# A minibinder against a Paenibacillus GH127 domain protein

The starting design was a 91-residue minibinder with four helices. It sat against loops, strands and a short helix of its target, the non-reducing end beta-L-arabinofuranosidase-like GH127 C-terminal domain-containing protein from Paenibacillus (possibly just one domain of it).

Target sequence: MPVLRMKGHPYVRQIYGKVALQRGPFVYCLEEVDNGAGLYQLRLPIGSQFEVQPDDQLHAGLNVIHASGERWTAAEGWEEHLYRSDSRWIKESAPLKFIPYFTWANRGLGEMSVWIEETLSEDV

Starting binder: SNGKEFTEEDEKEIKFLMQIAGIEDPKKLVEIQLKYMSKKQVEKLHKFITKTVGKLEKLDIDKLSKDEQEKVQLIKDFHKVISKRLKELNQ

Backbone model:
């Protein structure tokens, strides 16, 4: 059963450029405890492969999904600016773990996100 | 049979609700997903979510932000939906 990268209708601006993972009937999410704080900084490269694994201890015996991702952070210099033309991204490898949507918050009220921004591979 | 066979039509329905429920109706999305789980899987999920609600109910509500309070309520709503499904499966 393949992992699908689901996109919303192109007019739904809140999720434009983002994907959610679906495998069969299940929709997945990212949680802070697995992926670190600042989930909005995470990126899923288009070419990343998915690894589906059971997680018998934490997610009701349901499968979880792992992928190689990235974390994009702004370079320094934003403390006194909301608006700049000269900023750049610092991009670092970040392992991603996706859990079944209805199993979040078992490990506290950290960040949770169903949607993750999709990006081209590193050679773009 | 005990489990519904996952079909192409079912996949299209979930895709449509995902576009809406990812933003607007998370409870309905969970209701649909539960239809594809066996009774044993729903039992495990119910035990899991019951523990989650128990942990969240120990939190001091006055110290939670509005966003955190909404998250707690959503998880409690998931618990109710899952509990309802388990009752249906036990009939």
């Amino acid at each position: 059963m393949p992992v699908l990268r689901m996109k919303g209708h192109p007019y739904v601006r809140q999720i434009y450029g983002k994907v959610a993972l679906q495998r069969g009937p299940f929709v997945y999410c990212l949680e802070e405890v697995d992926n670190g704080a600042g989930l909005y900084q995470l990126r899923l490269p288009i070419g990343s492969q998915f690894e589906v694994q059971p997680d018998d201890q934490l997610h009701a015996g349901l499968n979880v999904i792992h992928a190689s991702g990235e974390r994009w952070t702004a370079a320094e210099g934003w403390e006194e600016h909301l608006y700049r033309s000269d900023s750049r991204w610092i991009k670092e490898s970040a392992p991603l773990k996706f859990i079944p949507y209805f199993t979040w918050a078992n490990r506290g009220l950290g960040e949770m996100s169903v949607w993750i921004e999709e990006t081209l591979s590193e050679d773009v | 049979s005990n489990g519904k066979e996952f079909t192409e039509e079912d996949e299209k329905e979930i895709k449509f609700l995902m576009q809406i429920a990812g933003i607007e109706d998370p409870k309905k999305l969970v209701e649909i997903q539960l239809k594809y789980m066996s009774k044993k899987q729903v039992e495990k999920l119910h035990k899991f979510i019951t523990k989650t609600v128990g942990k969240l109910e120990k939190l001091d509500i006055d110290k939670l932000s509005k966003d955190e309070q909404e998250k707690v309520q959503l998880i409690k709503d998931f618990h109710k939906v899952i509990s309802k499904r388990l009752k249906e499966l036990n009939q």

Binder helix 1 lay on target Pro25, Val27 and Trp115, and helix 2 covered target Phe26, Tyr101 and Phe102. Helices 3 and 4 reached the target stretch from Tyr101 to Gly110, with helix 3 also touching Leu58 and Ala60. Every structure and outcome here was computed, and no affinity was measured.

## The loop after helix 1 and the neighbouring helices

Variant 1 combined p.Ala21Pro and p.Phe48Asn. Binder Ala21, in the loop after helix 1, had no stable contact, while Phe48 in helix 3 lay against target Leu58, Ala60 and Asn106. The predicted consequence was strengthened binding, and this became the running best. Pro21 grazed target Val12 and Gln14, Asn48 grazed Gln57, Leu58 and Asn106, and binder Lys15 left target Met6. Proline may have steadied the loop, or asparagine may have suited a partly polar edge, but neither change was tested alone.

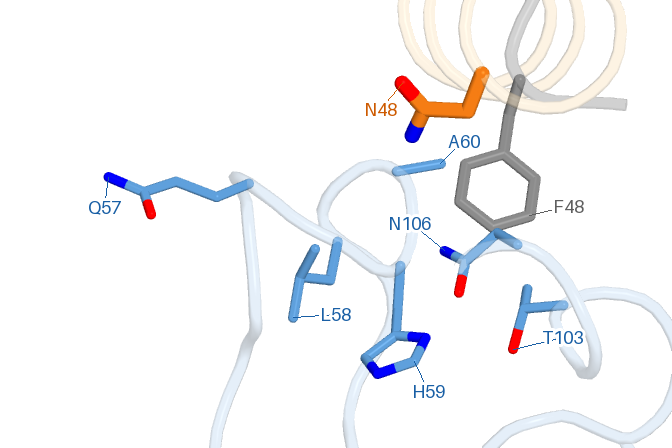
Binder p.Phe48Asn near target Gln57, Leu58, Ala60 and Asn106, with the old side chain gray, the new one orange and target residues blue. Each close-up shows one of several predicted models, with close polar atoms joined by dashes; the description keeps to bonds found in a majority of the models.

Variant 2 introduced p.Gln19Glu in the same loop, where the glutamine only brushed target Val12. This appeared to compromise predicted binding severely, and it was dropped. Glu19 still brushed Val12, while binder Leu74 lost target Trp104. These contacts hardly explained so large an effect, though an added negative charge may have been unwelcome near a target that is acidic overall.

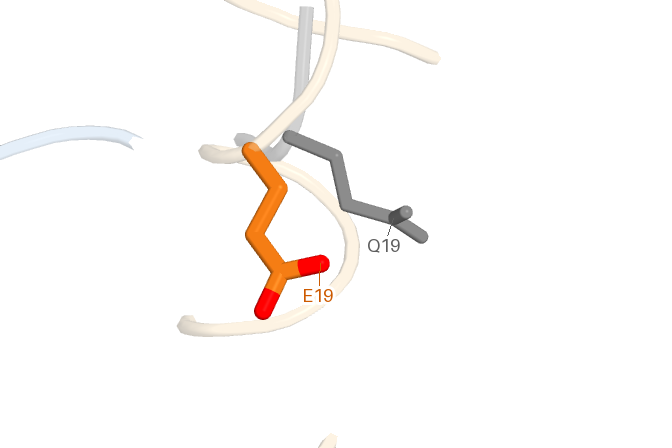
Binder p.Gln19Glu, with no target residue close enough to be drawn.

Variant 3 made p.Gln33Asp in helix 2. The glutamine rested on target Phe26 and Phe102 and hydrogen-bonded to the backbone of Val27. Carrying this change, the binder was greatly impaired in predicted binding relative to the running best, which stood. No reliable bound arrangement emerged, so no new contacts could be read. A short, charged side chain was probably a poor match for an aromatic surface, where shedding its water would be costly.

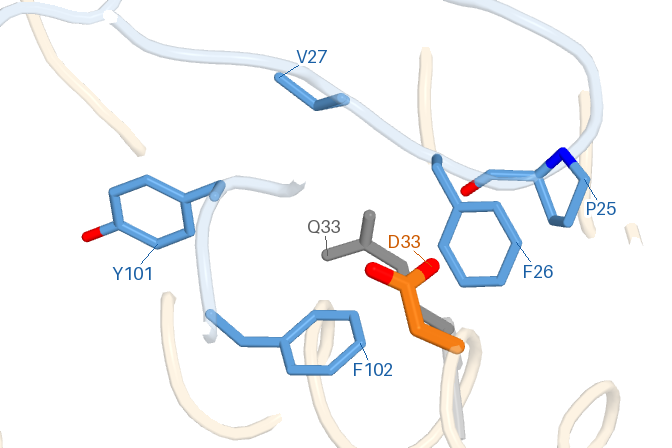
Binder p.Gln33Asp with target Phe26, Val27 and Phe102.

Variant 4 returned to the loop with p.Glu24Lys, replacing a glutamate that had no lasting target contact. The computed consequence was stronger binding, and the change was kept. Lys24 made no lasting contact either, although binder Pro21 gained target Ile15 and Leu74 lost Trp104. The charge reversal may have suited the acidic target or altered the loop's shape, but no direct interaction accounted for it.

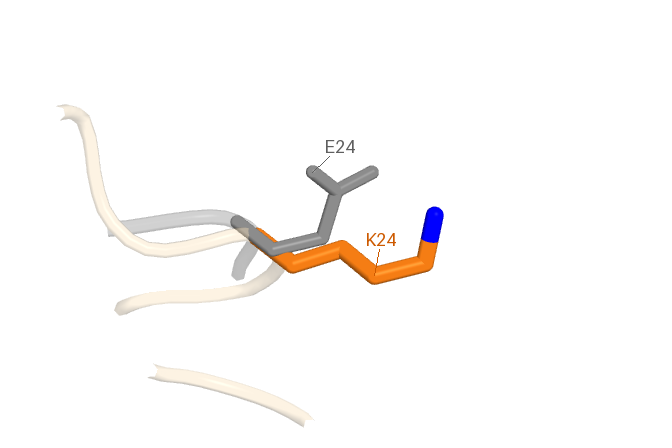
Binder p.Glu24Lys, with no target residue near enough to be shown.

Variant 5 made p.Ile20Gly, removing a loop side chain with no consistent hold on the target. This appeared to boost predicted binding, and the variant became the running best. Gly20 lightly touched target Val12 and Ile15, while binder Pro21 gave up Ile15. Glycine permits backbone angles that isoleucine disfavors, and may have let the loop settle more comfortably.

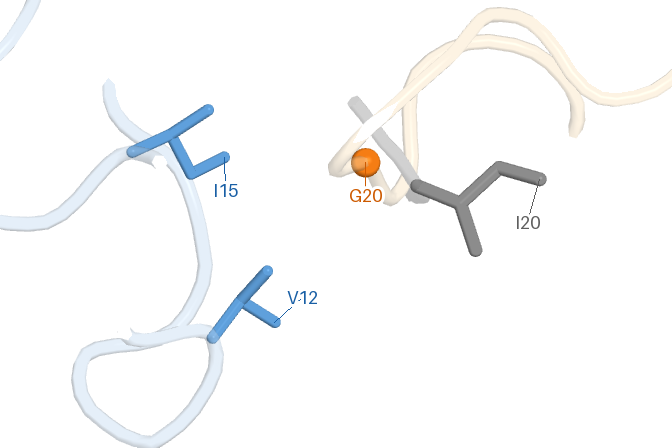
Binder p.Ile20Gly beside target Val12 and Ile15.

## Helices 2 to 4 along the aromatic patch and its rim

Variant 6 placed p.Leu56Arg in helix 3, where the leucine lay on target Leu109. With this change, the binder was essentially unchanged in predicted binding, and the running best stood. Arg56 contacted target Gly108 and Leu109, and binder Lys71 added both packing and a hydrogen bond to the backbone of Leu109. Arginine's nonpolar stem could plausibly stand in for leucine, but the extra contacts brought no clear gain.

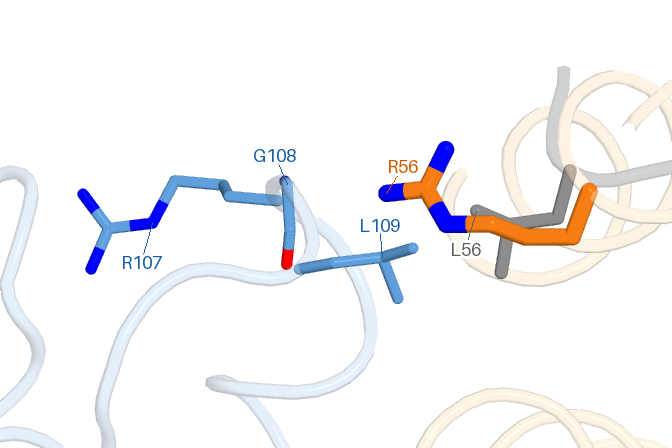
Binder p.Leu56Arg with target Arg107, Gly108 and Leu109.

Variant 7 paired p.Leu29Thr with p.Gln33Ile in helix 2. Binder Leu29 lay on target Tyr101, and Gln33 had its contacts with Phe26, Phe102 and the Val27 backbone. The predicted consequence was much weaker binding, so neither was kept. Thr29 lost Tyr101, and Ile33 kept both phenylalanines without the hydrogen bond. Elsewhere, binder Lys71 gained target Leu109, and the Pro21 backbone bonded to Trp115 as that residue left Val12. Uncovering Tyr101 may have hurt, as may two beta-branched residues in one helix, but the effects could not be separated.

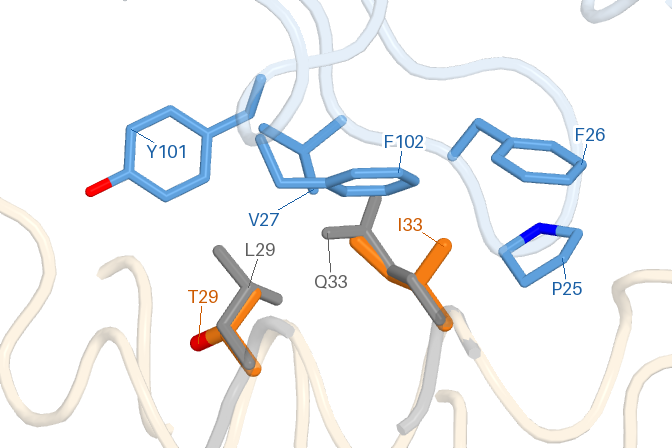
Binder p.Leu29Thr and p.Gln33Ile with target Phe26, Val27, Tyr101 and Phe102.

Variant 8 combined p.Gln41Asn in helix 3 with p.Ile75Leu in helix 4. Binder Gln41 skimmed target Ala60, Gly61 and Leu62, while Ile75 sat on Trp104 and Ala105. The pair appeared neutral for predicted binding and was not adopted. Asn41 settled against Ala60 and Gly61, and Leu75 kept the isoleucine's partners. Binder Leu45 gained target Ala60, while Phe78 lost Phe102. Both changes conserved side-chain chemistry, which probably explained the tolerance.

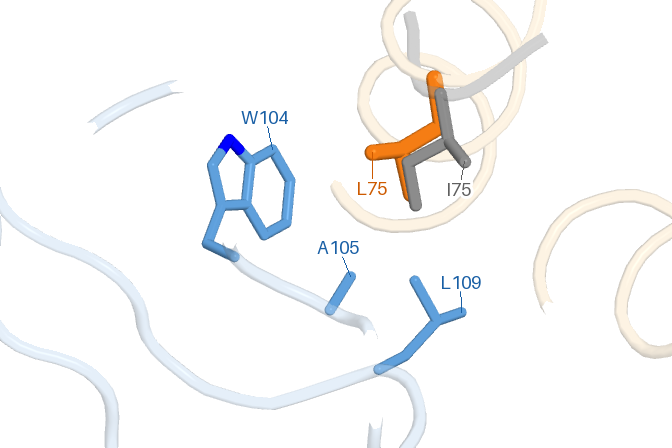
Binder p.Ile75Leu with target Trp104, Ala105 and Leu109.

Variant 9 joined p.Leu45Tyr in helix 3 to p.Val72Ala in helix 4. The old residues touched target Phe102 and Leu109, respectively. Carrying both, the binder was about level with the running best in predicted binding, and neither went forward. Tyr45 spread across target His59, Leu62, Phe102 and Thr103, and binder Gln41 gained Ala60. Ala72 scarcely reached Leu109, however, and binder Glu68 and Phe78 lost Leu109 and Phe102, respectively. Gains may have offset losses, or both changes may have mattered little.

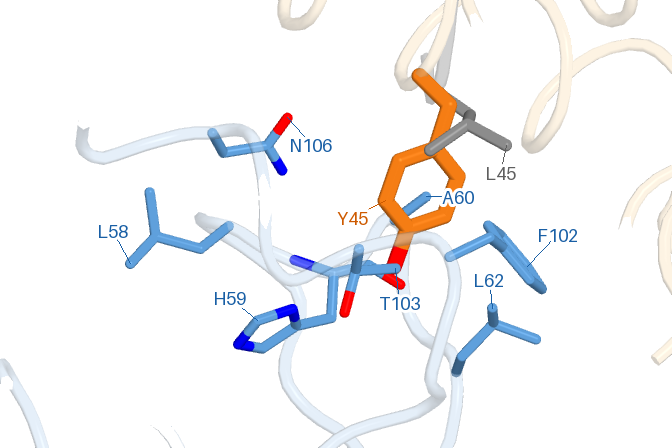
Binder p.Leu45Tyr with target His59, Leu62, Phe102 and Thr103.

Variant 10 combined p.Tyr36Met and p.Gln41Val. Binder Tyr36 in helix 2 covered target Pro25 and Phe26, while Gln41 skimmed Ala60 to Leu62. The modelled consequence was sharply weakened binding, and the pair was discarded. Met36 held only Pro25, and Val41 lay on Leu62. Binder Pro21 again traded target Val12 for a bond to Trp115, while Leu45 gained Ala60 and Leu74 gained Trp104. Losing the ring against Phe26 was a plausible cause, although valine, a poor helix former, could also have contributed.

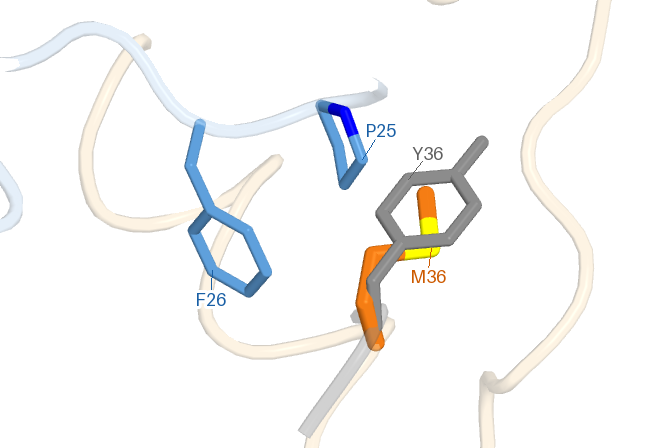
Binder p.Tyr36Met beside target Pro25 and Phe26.

Variant 11 made p.Leu45Ile alone, at the helix 3 leucine touching target Phe102. It appeared to be neutral for computed binding and was not kept. Ile45 retained Phe102 and added His59. Together with the tyrosine variant, this suggested room for several large hydrophobic shapes.

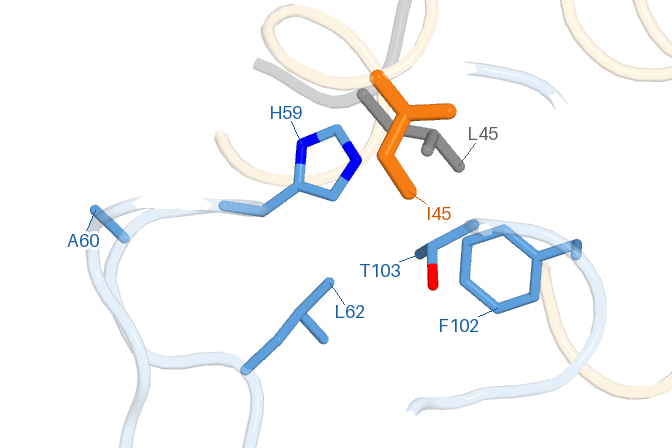
Binder p.Leu45Ile with target His59 and Phe102.

Variant 12 introduced p.Pro26Gln at the start of helix 2, where the proline leaned on target Tyr101. The resulting binder was little different in predicted binding, so the running best remained. Gln26 leaned on the same ring, implying that this contact did not need proline's rigidity.

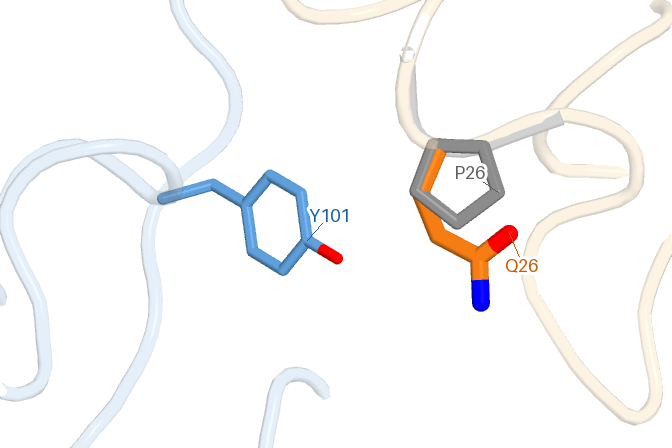
Binder p.Pro26Gln against target Tyr101.

Variant 13 made p.Gln33Met, again replacing the glutamine that met target Phe26, Phe102 and the Val27 backbone. The predicted consequence was preserved binding, and glutamine stayed. Met33 packed against all three residues without the hydrogen bond. Binder Val30 gained target Tyr101, and Leu74 and Phe78 gained Trp104. The bond therefore seemed replaceable by packing. Glutamine and methionine are both long, uncharged and unbranched near the backbone, a combination that aspartate and isoleucine lack.

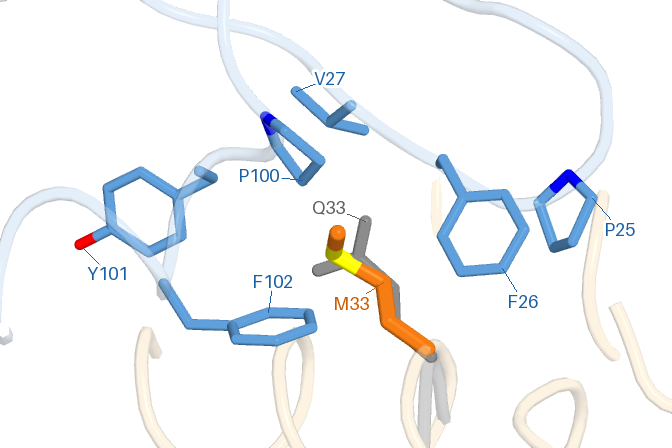
Binder p.Gln33Met with target Phe26, Val27 and Phe102.

## The loop and helix 4 on the flanks of the patch

Variant 14 paired p.Gly20Pro with p.Pro21Phe. Binder Gly20 brushed target Val12 and Ile15, and Pro21 rested on Val12 and Gln14. The pair appeared to compromise predicted binding heavily and was set aside. Pro20 took up Val12, but Phe21 found no stable partner, even though binder Met18 and the Gln19 backbone engaged target Trp115. Moving the rigid proline by one position probably reshaped the loop, though either change could have been responsible.

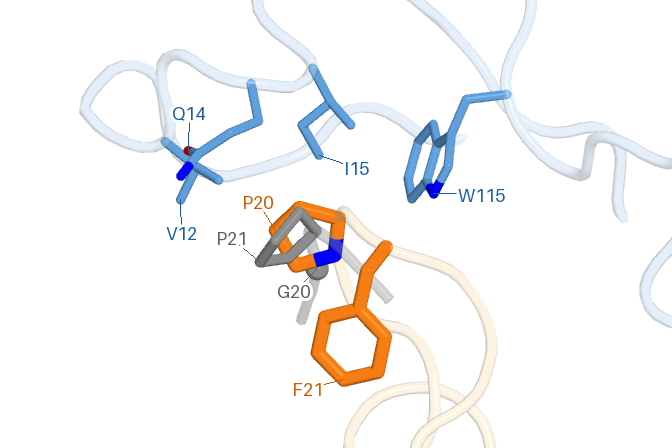
Binder p.Gly20Pro and p.Pro21Phe with target Val12, Gln14, Ile15 and Trp115.

Variant 15 made p.Ile75Val, shortening the helix 4 residue on target Trp104 and Ala105. With valine, the binder roughly matched the running best in predicted binding and did not replace it. Val75 only grazed those partners, so a snug fit here seemed unnecessary, at least among aliphatic residues.

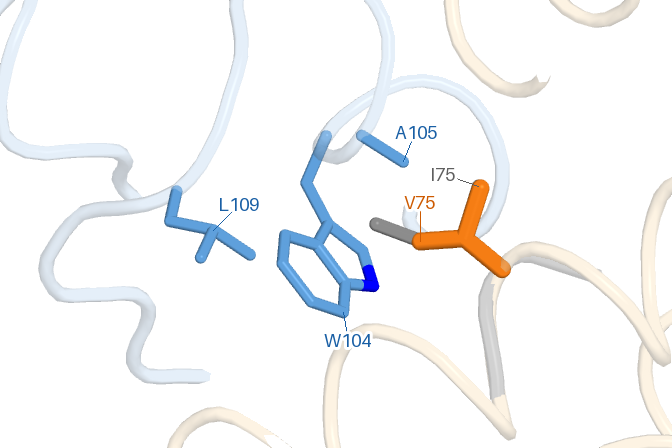
Binder p.Ile75Val with target Trp104 and Ala105.

Variant 16 introduced p.Ile23Lys in the loop, where the isoleucine lay on target Tyr101. The predicted consequence was weakened binding, and isoleucine was retained. Lys23 made only glancing contact with target Tyr101 and Val114. It probably covered the ring less well than a compact hydrophobic side chain, and its charge found no partner.

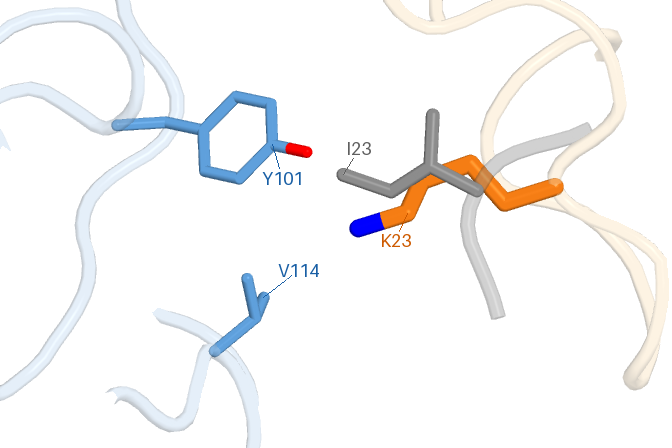
Binder p.Ile23Lys near target Tyr101 and Val114.

## The interface as a whole

The overall best was variant 5, carrying p.Ile20Gly, p.Ala21Pro, p.Glu24Lys and p.Phe48Asn. Its predicted binding was far better than the starting design's, and its interface was modelled with confidence.

Final binder: SNGKEFTEEDEKEIKFLMQGPGIKDPKKLVEIQLKYMSKKQVEKLHKNITKTVGKLEKLDIDKLSKDEQEKVQLIKDFHKVISKRLKELNQ

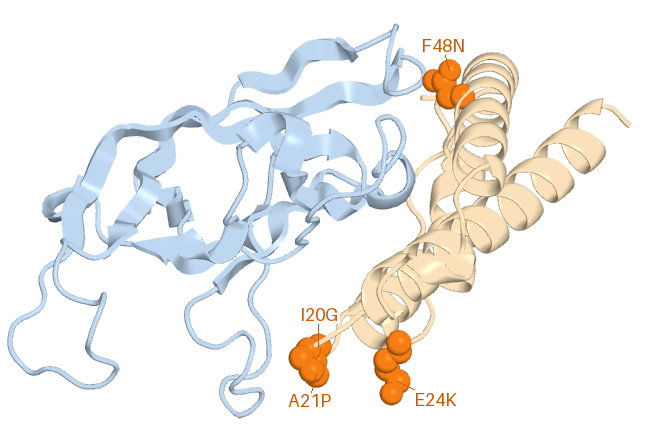
The final complex, with the target pale blue, the binder pale orange and side chains that differ from the start as orange spheres.

The predictions favored nonpolar cover over target Pro25, Phe26, Val27, Tyr101 and Phe102. Binder Ile23 and a long, uncharged glutamine or methionine at 33 had the most direct support. Leu29 and aromatic Tyr36 also seemed worth keeping, although each was changed only in a pair. In the loop facing target Val12, Gln14 and Ile15, the favored arrangement was uncharged Gln19, flexible Gly20, Pro21 (introduced together with Asn48) and positive Lys24.

Binder positions 26, 45, 56 and 75 accepted other side chains offering some nonpolar surface, without clear predicted gain. The final model also held a salt bridge from binder Lys44 to target Asp56 and hydrogen bonds from Thr52 to Asn106 and from Lys71 to the Gly110 backbone, none of them tested directly.

The predictions argued against acidic residues at binder positions 19, 24 and 33, lysine at 23, moving the loop's proline, and combinations that stripped cover from target Phe26 or Tyr101. Extra contacts at the rim were not enough to improve predicted binding.